The target was a bacterial protein containing a putative MazG NTP pyrophosphohydrolase catalytic core domain: MSNIYEDAVEKFGKDHQLLVTAEELSEAAVKIIQLVNRKRDVEDELIEELADCIIMLRQCKVIYGAELDAAVDRKLKKVAGHVYGS

The starting binder was an antibody Fv: VH: QVQLVQSGAEVKKPGASVKVSCKASGYDDDSLDYNWVRQAPGQGLEWMGWIFPSIGIANYAQKVQGRVTMTADTSTSTAYMDLRSLRSDDTAVYYCARLTYVEDDGYYLVLGVWGQGTTVTVSS VL: DIVMTQTPLSLSVTPGQPASISCKSSQSVVNKKGYNFLYWYLQKPGQPPQLLIYEASNRFSGVPDRFSGSGSGTDFTLKISRVEAEDVGIYYCMQGYEEPETFGQGTKVEIK

A model of the two together, with the target as the first chain:
């Protein structure tokens, strides 16, 4: 039994879901800038946009698989260096 | 102290495009938005949108959505506003304005620095 | 869109006398944290707008203390305690609460 993310990529296609991902990332970015720089009451809306981003990024994980996982592991080691100073 | 210097006046025909530049001098912070505001002759001020220069994300007023592109080049501290498919009612002075802090450790950002304005005239 | 309505649209003042400008918004411009996203600008003849007041009542850097702002929610006032010749120009209120950010029609202040 496939999961919802696999089913969505299969139904709508890789290129379409990548473009939807670009839309959701852009919408979240606008909300973050509105929240931080313009002090707008958009926290609830930002949470909704971030949820959309997470859902779409999980579909990106379906598309790219182990290659994406390996990249995340490499990036986390770099982040740990900055956070812990080692 | 940031100062904003805009490109010179432009005369265009209907259907053309115009690209106005806004160069920041002095201390420049790529996390502070550039805003564009225009003023038609004898009229009030109309906000057009903003560009967040660090990652090039912009948000536009719906009235100009689809005809405007705002960009920034952080290596030259310059913002651009490109308005396409010009109409006679786009004749205006176009201002760039920059978010600035109001206190040393301030929470508040305001449009505290404005460029000198760029006159764009659209006529046949 | 939030409509900003200024009154009066024109004001002729004897030097040294007070001036008062009203700005009313079609809806509240106060966020959940209590910030008034209401700003006052002066556009002197031939110049870009310059910020006078932010968050309804705070003077921007370098603005003389004869300028004061008041109000909250939808009803705001700019006062000039003693108008000077350098105060001539068009005054705009602006809301930054939501996009599109919008300006009032302007109030032209002249010396008579």
């Amino acid at each position: 039994m496939s999961n919802i993310y696999e089913d969505a990529v299969e139904k709508f296609g890789k290129d379409h879901q990548l473009l939807v991902t670009a839309e959701e990332l852009s919408e979240a970015a606008v909300k973050i800038i509105q929240l931080v720089n313009r002090k707008r009451d958009v926290e609830d809306e930002l949470i909704e946009e971030l949820a959309d981003c997470i859902i779409m990024l999980r579909q990106c994980k379906v598309i790219y698989g182990a290659e994406l996982d390996a990249a995340v592991d490499r990036k986390l080691k770099k982040v740990a260096g900055h956070v812990y100073g080692s | 102290q940031v100062q904003l210097v805009q490109s010179g006046a432009e005369v265009k025909k209907p259907g053309a495009s115009v690209k106005v530049s806004c160069k920041a001098s002095g201390y420049d912070d790529d996390s502070l938005d550039y805003n564009w505001v225009r003023q038609a002759p004898g009229q009030g001020l109309e906000w057009m949108g903003w560009i967040f220069p660090s990652i090039g994300i912009a948000n536009y007023a719906q009235k100009v959505q689809g005809r405007v592109t705002m960009t920034a080049d952080t290596s030259t501290s310059t913002a651009y506003m490109d308005l396409r498919s010009l109409r006679s009612d786009d004749t205006a002075v176009y201002y760039c304005a920059r978010l600035t802090y109001v206190e040393d450790d301030g929470y508040y950002l305001v449009l505290g620095v404005w460029g000198q304005g760029t006159t764009v005239t659209v006529s046949s | 869109d939030i409509v900003m309505t200024q009154t009066p649209l024109s004001l002729s003042v004897t030097p040294g006398q007070p001036a008062s400008i009203s700005c009313k918004s079609s809806q509240s411009v106060v966020n959940k944290k209590g910030y008034n996203f209401l700003y006052w600008y002066l556009q002197k003849p031939g110049q870009p707008p310059q910020l006078l007041i932010y968050e309804a009542s705070n003077r921007f850097s370098g603005v003389p203390d004869r300028f004061s702002g008041s109000g909250s929610g939808t009803d705001f006032t700019l006062k000039i305690s003693r108008v000077e010749a350098e105060d001539v120009g068009i005054y705009y209120c602006m809301q930054g609460y939501e996009e599109p950010e919008t300006f009032g029609q302007g109030t032209k202040v002249e010396i008579k």

Heavy- and light-chain residues carry the prefixes H: and L:, target residues have none, and numbering is sequential along each chain. The site ran from a helix bearing Val30, Ile33, Gln34, Asn37 and Arg38, through the loop Lys39, Arg40 and Asp41, to helical Glu43 and Asp44. H:Trp50 and H:Phe52 covered its hydrophobic end, while the light chain faced the loop. All structures and effects here came from computational prediction, and none was confirmed by experiment.

The first variant was H:Ser31Thr/L:Tyr97Lys, at positions whose backbones hydrogen-bonded to Asn37 and Arg40, respectively. It was predicted to bind about as tightly as the start, which remained the working design. Threonine kept the backbone bond, whereas the lysine only grazed Arg40 and Asp41.

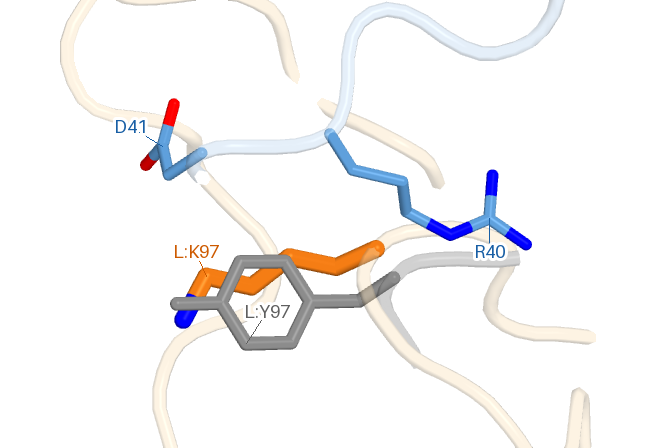
L:Tyr97Lys beside Arg40 and Asp41, with the old side chain gray, the new one orange and target residues blue. In every panel, a dashed line is a polar contact in that particular model; some don't hold up in repeat predictions, and the text doesn't count them.

H:Ser31Phe/H:Asp33Thr/H:Tyr107Thr/L:Glu101Arg changed both hydrogen-bond partners of Asn37, a tyrosine against Lys39, and a glutamate salt-bridged to Arg38 and Arg40. H:Asp33 had also paired with Arg38. The modeled complex seemed far more loosely bound. No reliable pose emerged; placing arginine beside two arginines was a plausible cause, though not isolated.

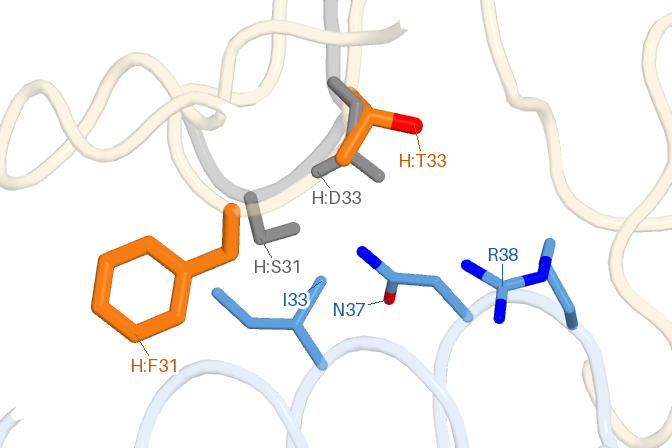
H:Asp33Thr and H:Ser31Phe with Ile33, Asn37 and Arg38.

H:Ser31Arg/H:Leu109Gly/L:Phe37Tyr/L:Tyr97Lys replaced two heavy-chain neighbors of Asn37, a ring against Lys39 and a backbone partner of Arg40. When modeled, the complex was greatly stabilized, and this became the working design. H:Gly109 hydrogen-bonded through its backbone to Asn37 and Arg38. L:Tyr37 bonded to the Lys39 backbone and lay along the whole loop, while L:Lys97 made a salt bridge and a backbone bond with Asp41. Less bulk, an added hydroxyl and a complementary charge may all have helped.

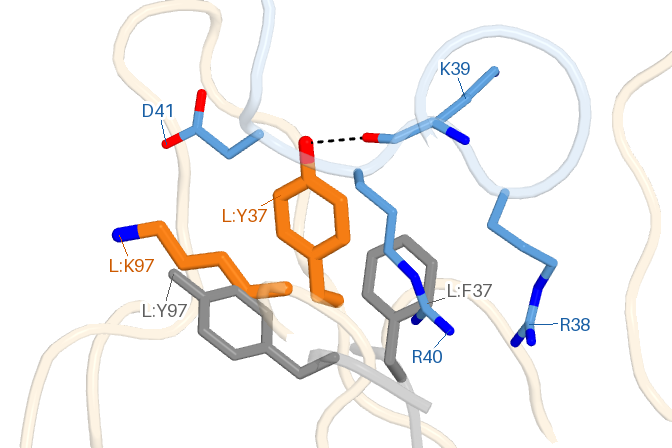
L:Phe37Tyr and L:Tyr97Lys with Arg38 through Asp41.

H:Asn35Trp/L:Glu101Lys altered a marginal neighbor of Arg38 and the acid bridging Arg38 and Arg40. Predicted affinity worsened sharply, leaving no trustworthy pose. Charge repulsion again seemed likely, although the tryptophan could also have crowded the site.

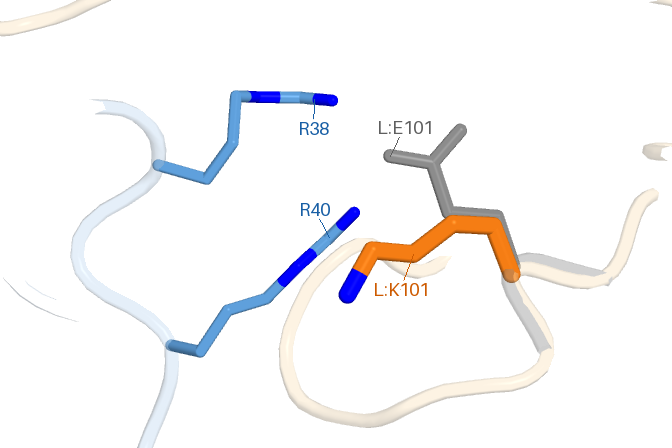
L:Glu101Lys laid onto the earlier design's pose, beside Arg38 and Arg40.

H:Phe52Leu/L:Tyr37Phe changed the rings against Ile33 and the target loop. The variant was predicted to bind far less tightly than the working design and could not be placed confidently. Losing the hydroxyl that bonded to Lys39, or the aromatic cover on Ile33, could explain this.

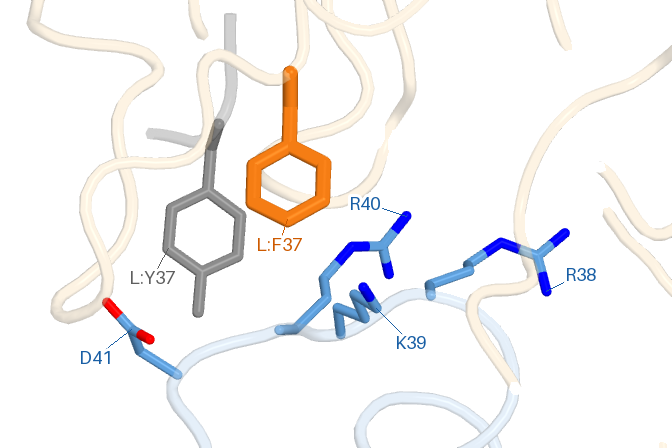
L:Tyr37Phe with Arg38 through Asp41.

H:Arg31Tyr/L:Gly96Leu involved residues whose backbones bonded to Asn37 and Arg40. The computed complex seemed much more loosely bound. Both bonds survived, but packing on Val30 was partly lost and Arg38 changed partners, suggesting that the interface had shifted.

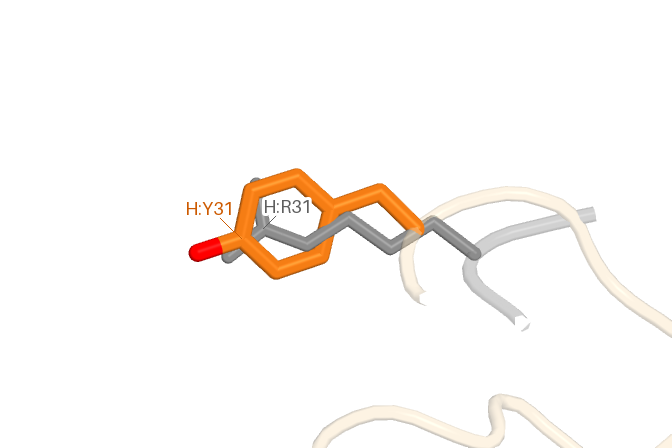
Close-up of H:Arg31Tyr, with no target residue near enough to draw.

H:Gly109Trp/L:Tyr35Trp/L:Tyr39Gln/L:Lys97Trp replaced, in order, a backbone partner of Asn37 and Arg38, a ring on Lys39, a faint Arg38 contact and the lysine paired with Asp41. In the model, the complex was strongly destabilized. H:Trp109 reached Arg38 but lost the Asn37 bond, L:Trp35 and L:Gln39 made no lasting contact, and the Asp41 salt bridge vanished. The large rings probably fitted this polar stretch poorly.

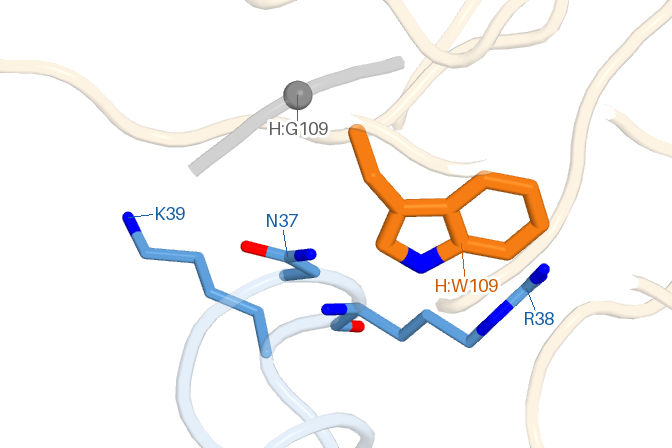
H:Gly109Trp with Asn37, Arg38 and Lys39.

H:Asn59Val/L:Tyr37Glu changed a contact with Val30 and the tyrosine along the loop. Predicted affinity worsened. Valine still touched Val30, but glutamate scarcely reached Lys39, making the lost tyrosine the likelier cause.

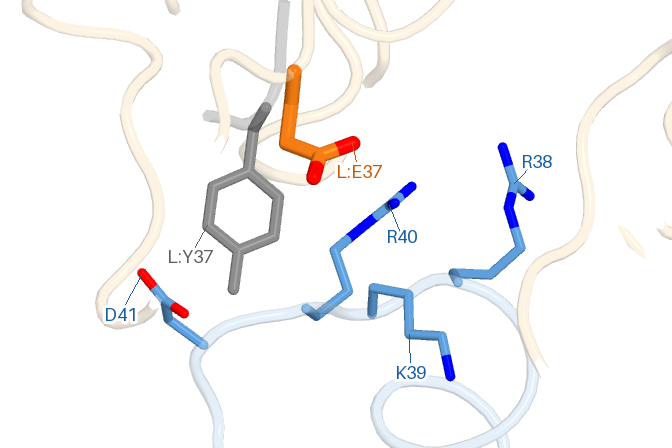
L:Tyr37Glu with Arg38 through Asp41.

H:Arg31Tyr/H:Leu111Lys altered a backbone partner of Asn37 and a leucine resting on Arg38. This variant was predicted to bind much less tightly. The Asn37 bond persisted, but H:Lys111 made no stable contact, perhaps repelled by Arg38. Both variants carrying H:Tyr31 had fared badly, so it could have shared the blame.

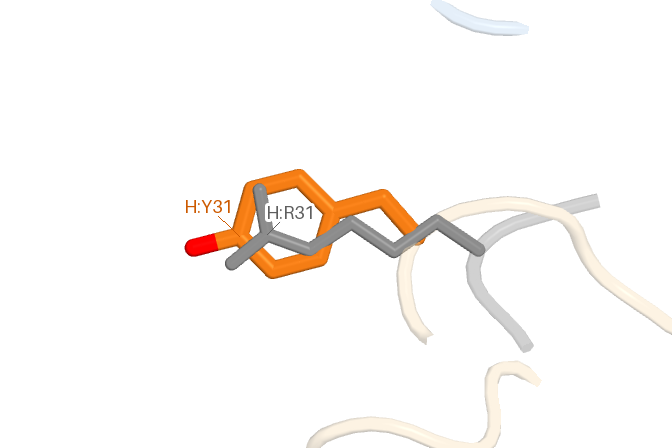
H:Arg31Tyr, with no target residue within drawing range.

H:Arg31Ser/H:Tyr108Phe/L:Tyr35Asp/L:Glu101Asp changed that same Asn37 partner, a ring on Arg38 and Lys39, another on Lys39, and the acid between the arginines. The modeled complex seemed more loosely bound. L:Asp101 kept both salt bridges, but the packing of both tyrosines was lost and L:Lys97 gave up its bonds to Asp41. A poorer hold on the loop was the likely cost.

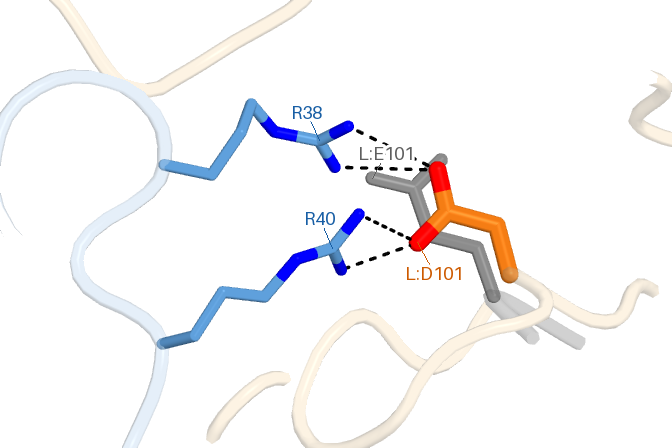
L:Glu101Asp with Arg38 and Arg40.

H:Tyr34Ile/L:Glu101Asp combined a position lacking steady target contact with the same shortening of the arginine-bridging acid. When modeled, the complex was stabilized, and both mutations entered the working design. Aspartate retained both salt bridges and isoleucine stayed off the target, so the contacts did not explain the gain.

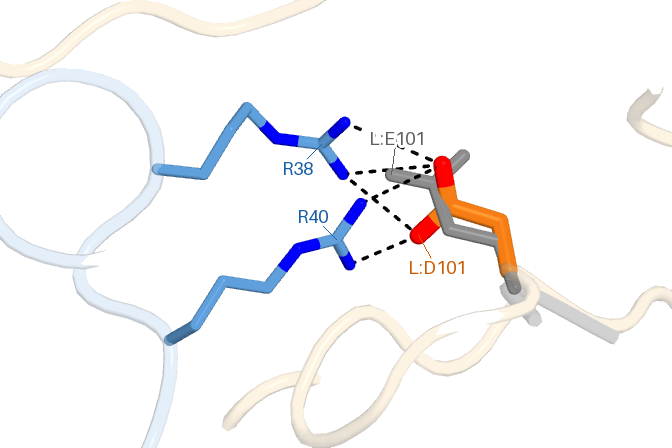
L:Glu101Asp beside Arg38 and Arg40.

L:Glu99Leu replaced an acid that hydrogen-bonded to Gln34 and salt-bridged to Arg40. Computed affinity worsened greatly. Leucine still lay against Arg40 but could make neither polar interaction, and bonds elsewhere to Asn37, Asp41 and Glu43 disappeared. Packing alone apparently could not replace the carboxylate.

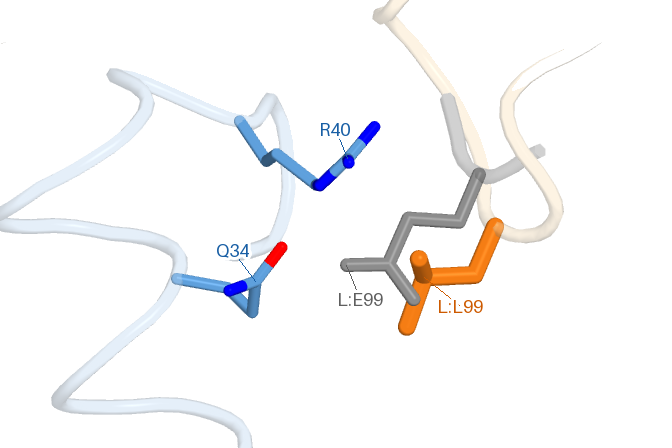
L:Glu99Leu with Gln34 and Arg40.

H:Asp33Glu lengthened a side chain hydrogen-bonded to Asn37. The variant was predicted to bind about as tightly as the working design and was not kept. Glutamate preserved the bond and added packing on Asn37, to no evident benefit.

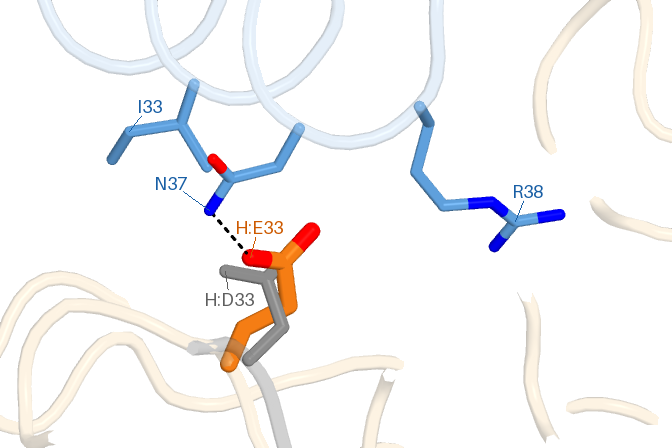
H:Asp33Glu with Ile33, Asn37 and Arg38.

H:Asp33Thr made the same Asn37 partner neutral and branched. The modeled complex seemed more tightly bound, and the mutation was carried forward. Both H:Thr33 and H:Tyr107 now bonded to Asn37 through their backbones. The aspartate had already lost its original salt bridge with Arg38, so its charge may have become dispensable, with threonine letting Asn37 settle against the main chain.

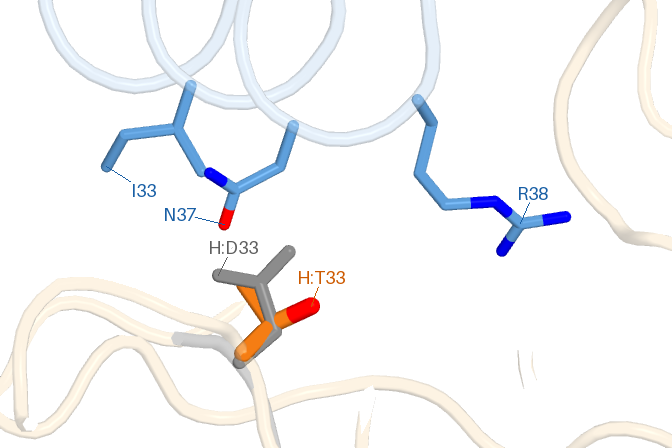
H:Asp33Thr with Ile33, Asn37 and Arg38.

L:Lys32Arg exchanged the base paired with Asp44. In the model, the complex was essentially unaffected, and the lysine stayed. Arginine made the same salt bridge, suggesting that charge mattered more than shape here.

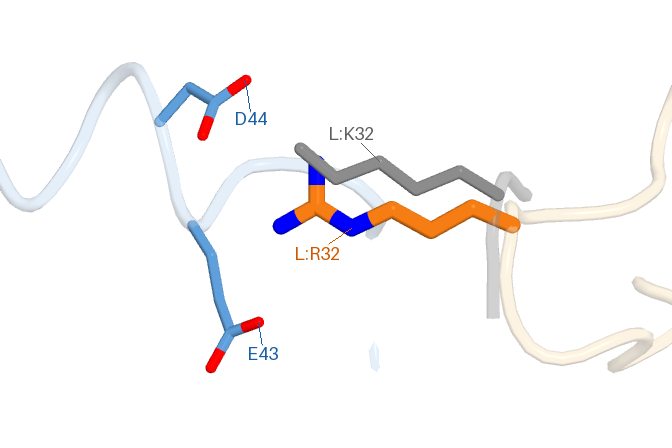
L:Lys32Arg with Glu43 and Asp44.

H:Glu103Met/L:Tyr35Leu/L:Tyr37Arg/L:Asp101Ser replaced an acid paired with Lys39, two tyrosines against the loop, and the acid bridging Arg38 and Arg40. Predicted affinity fell steeply, and no dependable pose was found. Removing two acids and adding a base probably suited this basic stretch badly, as might losing the rings.

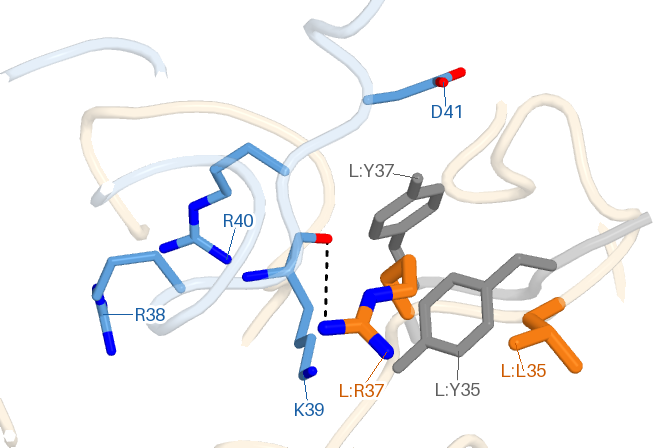
L:Tyr37Arg and L:Tyr35Leu with Arg38 through Asp41.

L:Tyr37Arg alone replaced the tyrosine that bonded to the Lys39 backbone and covered the loop. The variant was predicted to bind far less tightly. Arginine only brushed Lys39, and the salt bridge from H:Glu103 to Lys39 was lost. Together with the phenylalanine and glutamate variants, this suggested that the position needed both ring and hydroxyl.

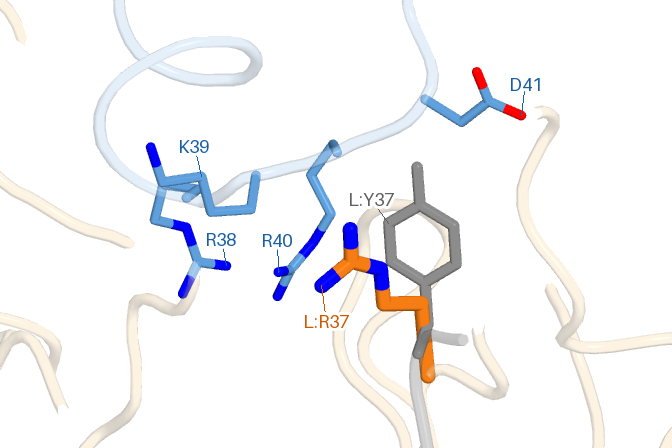
L:Tyr37Arg with Arg38 through Asp41.

The best design carried H:Ser31Arg/H:Asp33Thr/H:Tyr34Ile/H:Leu109Gly/L:Phe37Tyr/L:Tyr97Lys/L:Glu101Asp. It had a confidently modeled interface and was predicted to bind far more tightly than the start.

Its sequence was: VH: QVQLVQSGAEVKKPGASVKVSCKASGYDDDRLTINWVRQAPGQGLEWMGWIFPSIGIANYAQKVQGRVTMTADTSTSTAYMDLRSLRSDDTAVYYCARLTYVEDDGYYGVLGVWGQGTTVTVSS VL: DIVMTQTPLSLSVTPGQPASISCKSSQSVVNKKGYNYLYWYLQKPGQPPQLLIYEASNRFSGVPDRFSGSGSGTDFTLKISRVEAEDVGIYYCMQGKEEPDTFGQGTKVEIK

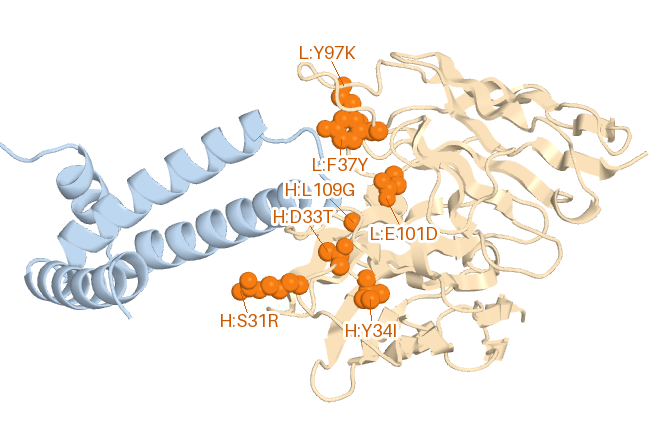
The final complex, with the target pale blue, the binder pale orange and side chains that differ from the start as orange spheres.

Overall, the predictions favored a binder that matched the charges from Arg38 to Asp44 and held the loop with tyrosines. Single mutations gave the clearest support to L:Tyr37 along the loop, L:Glu99 against Gln34 and Arg40, and neutral H:Thr33 beside Asn37. Either lysine or arginine served at L:32, opposite Asp44. Combined mutations pointed, less certainly, to an acid at L:101 for the two arginines, lysine at L:97 for Asp41, glycine at H:109 for close backbone contact, and tyrosines at L:35 and H:108. H:Arg31 was never tested alone, nor were H:Trp50 and H:Phe52, which still covered the hydrophobic end. The predictions disfavored variants that put positive charge opposite Arg38 through Arg40, stripped away the light-chain acids or loop-facing tyrosines, or added bulk at H:Gly109 or L:Gly96.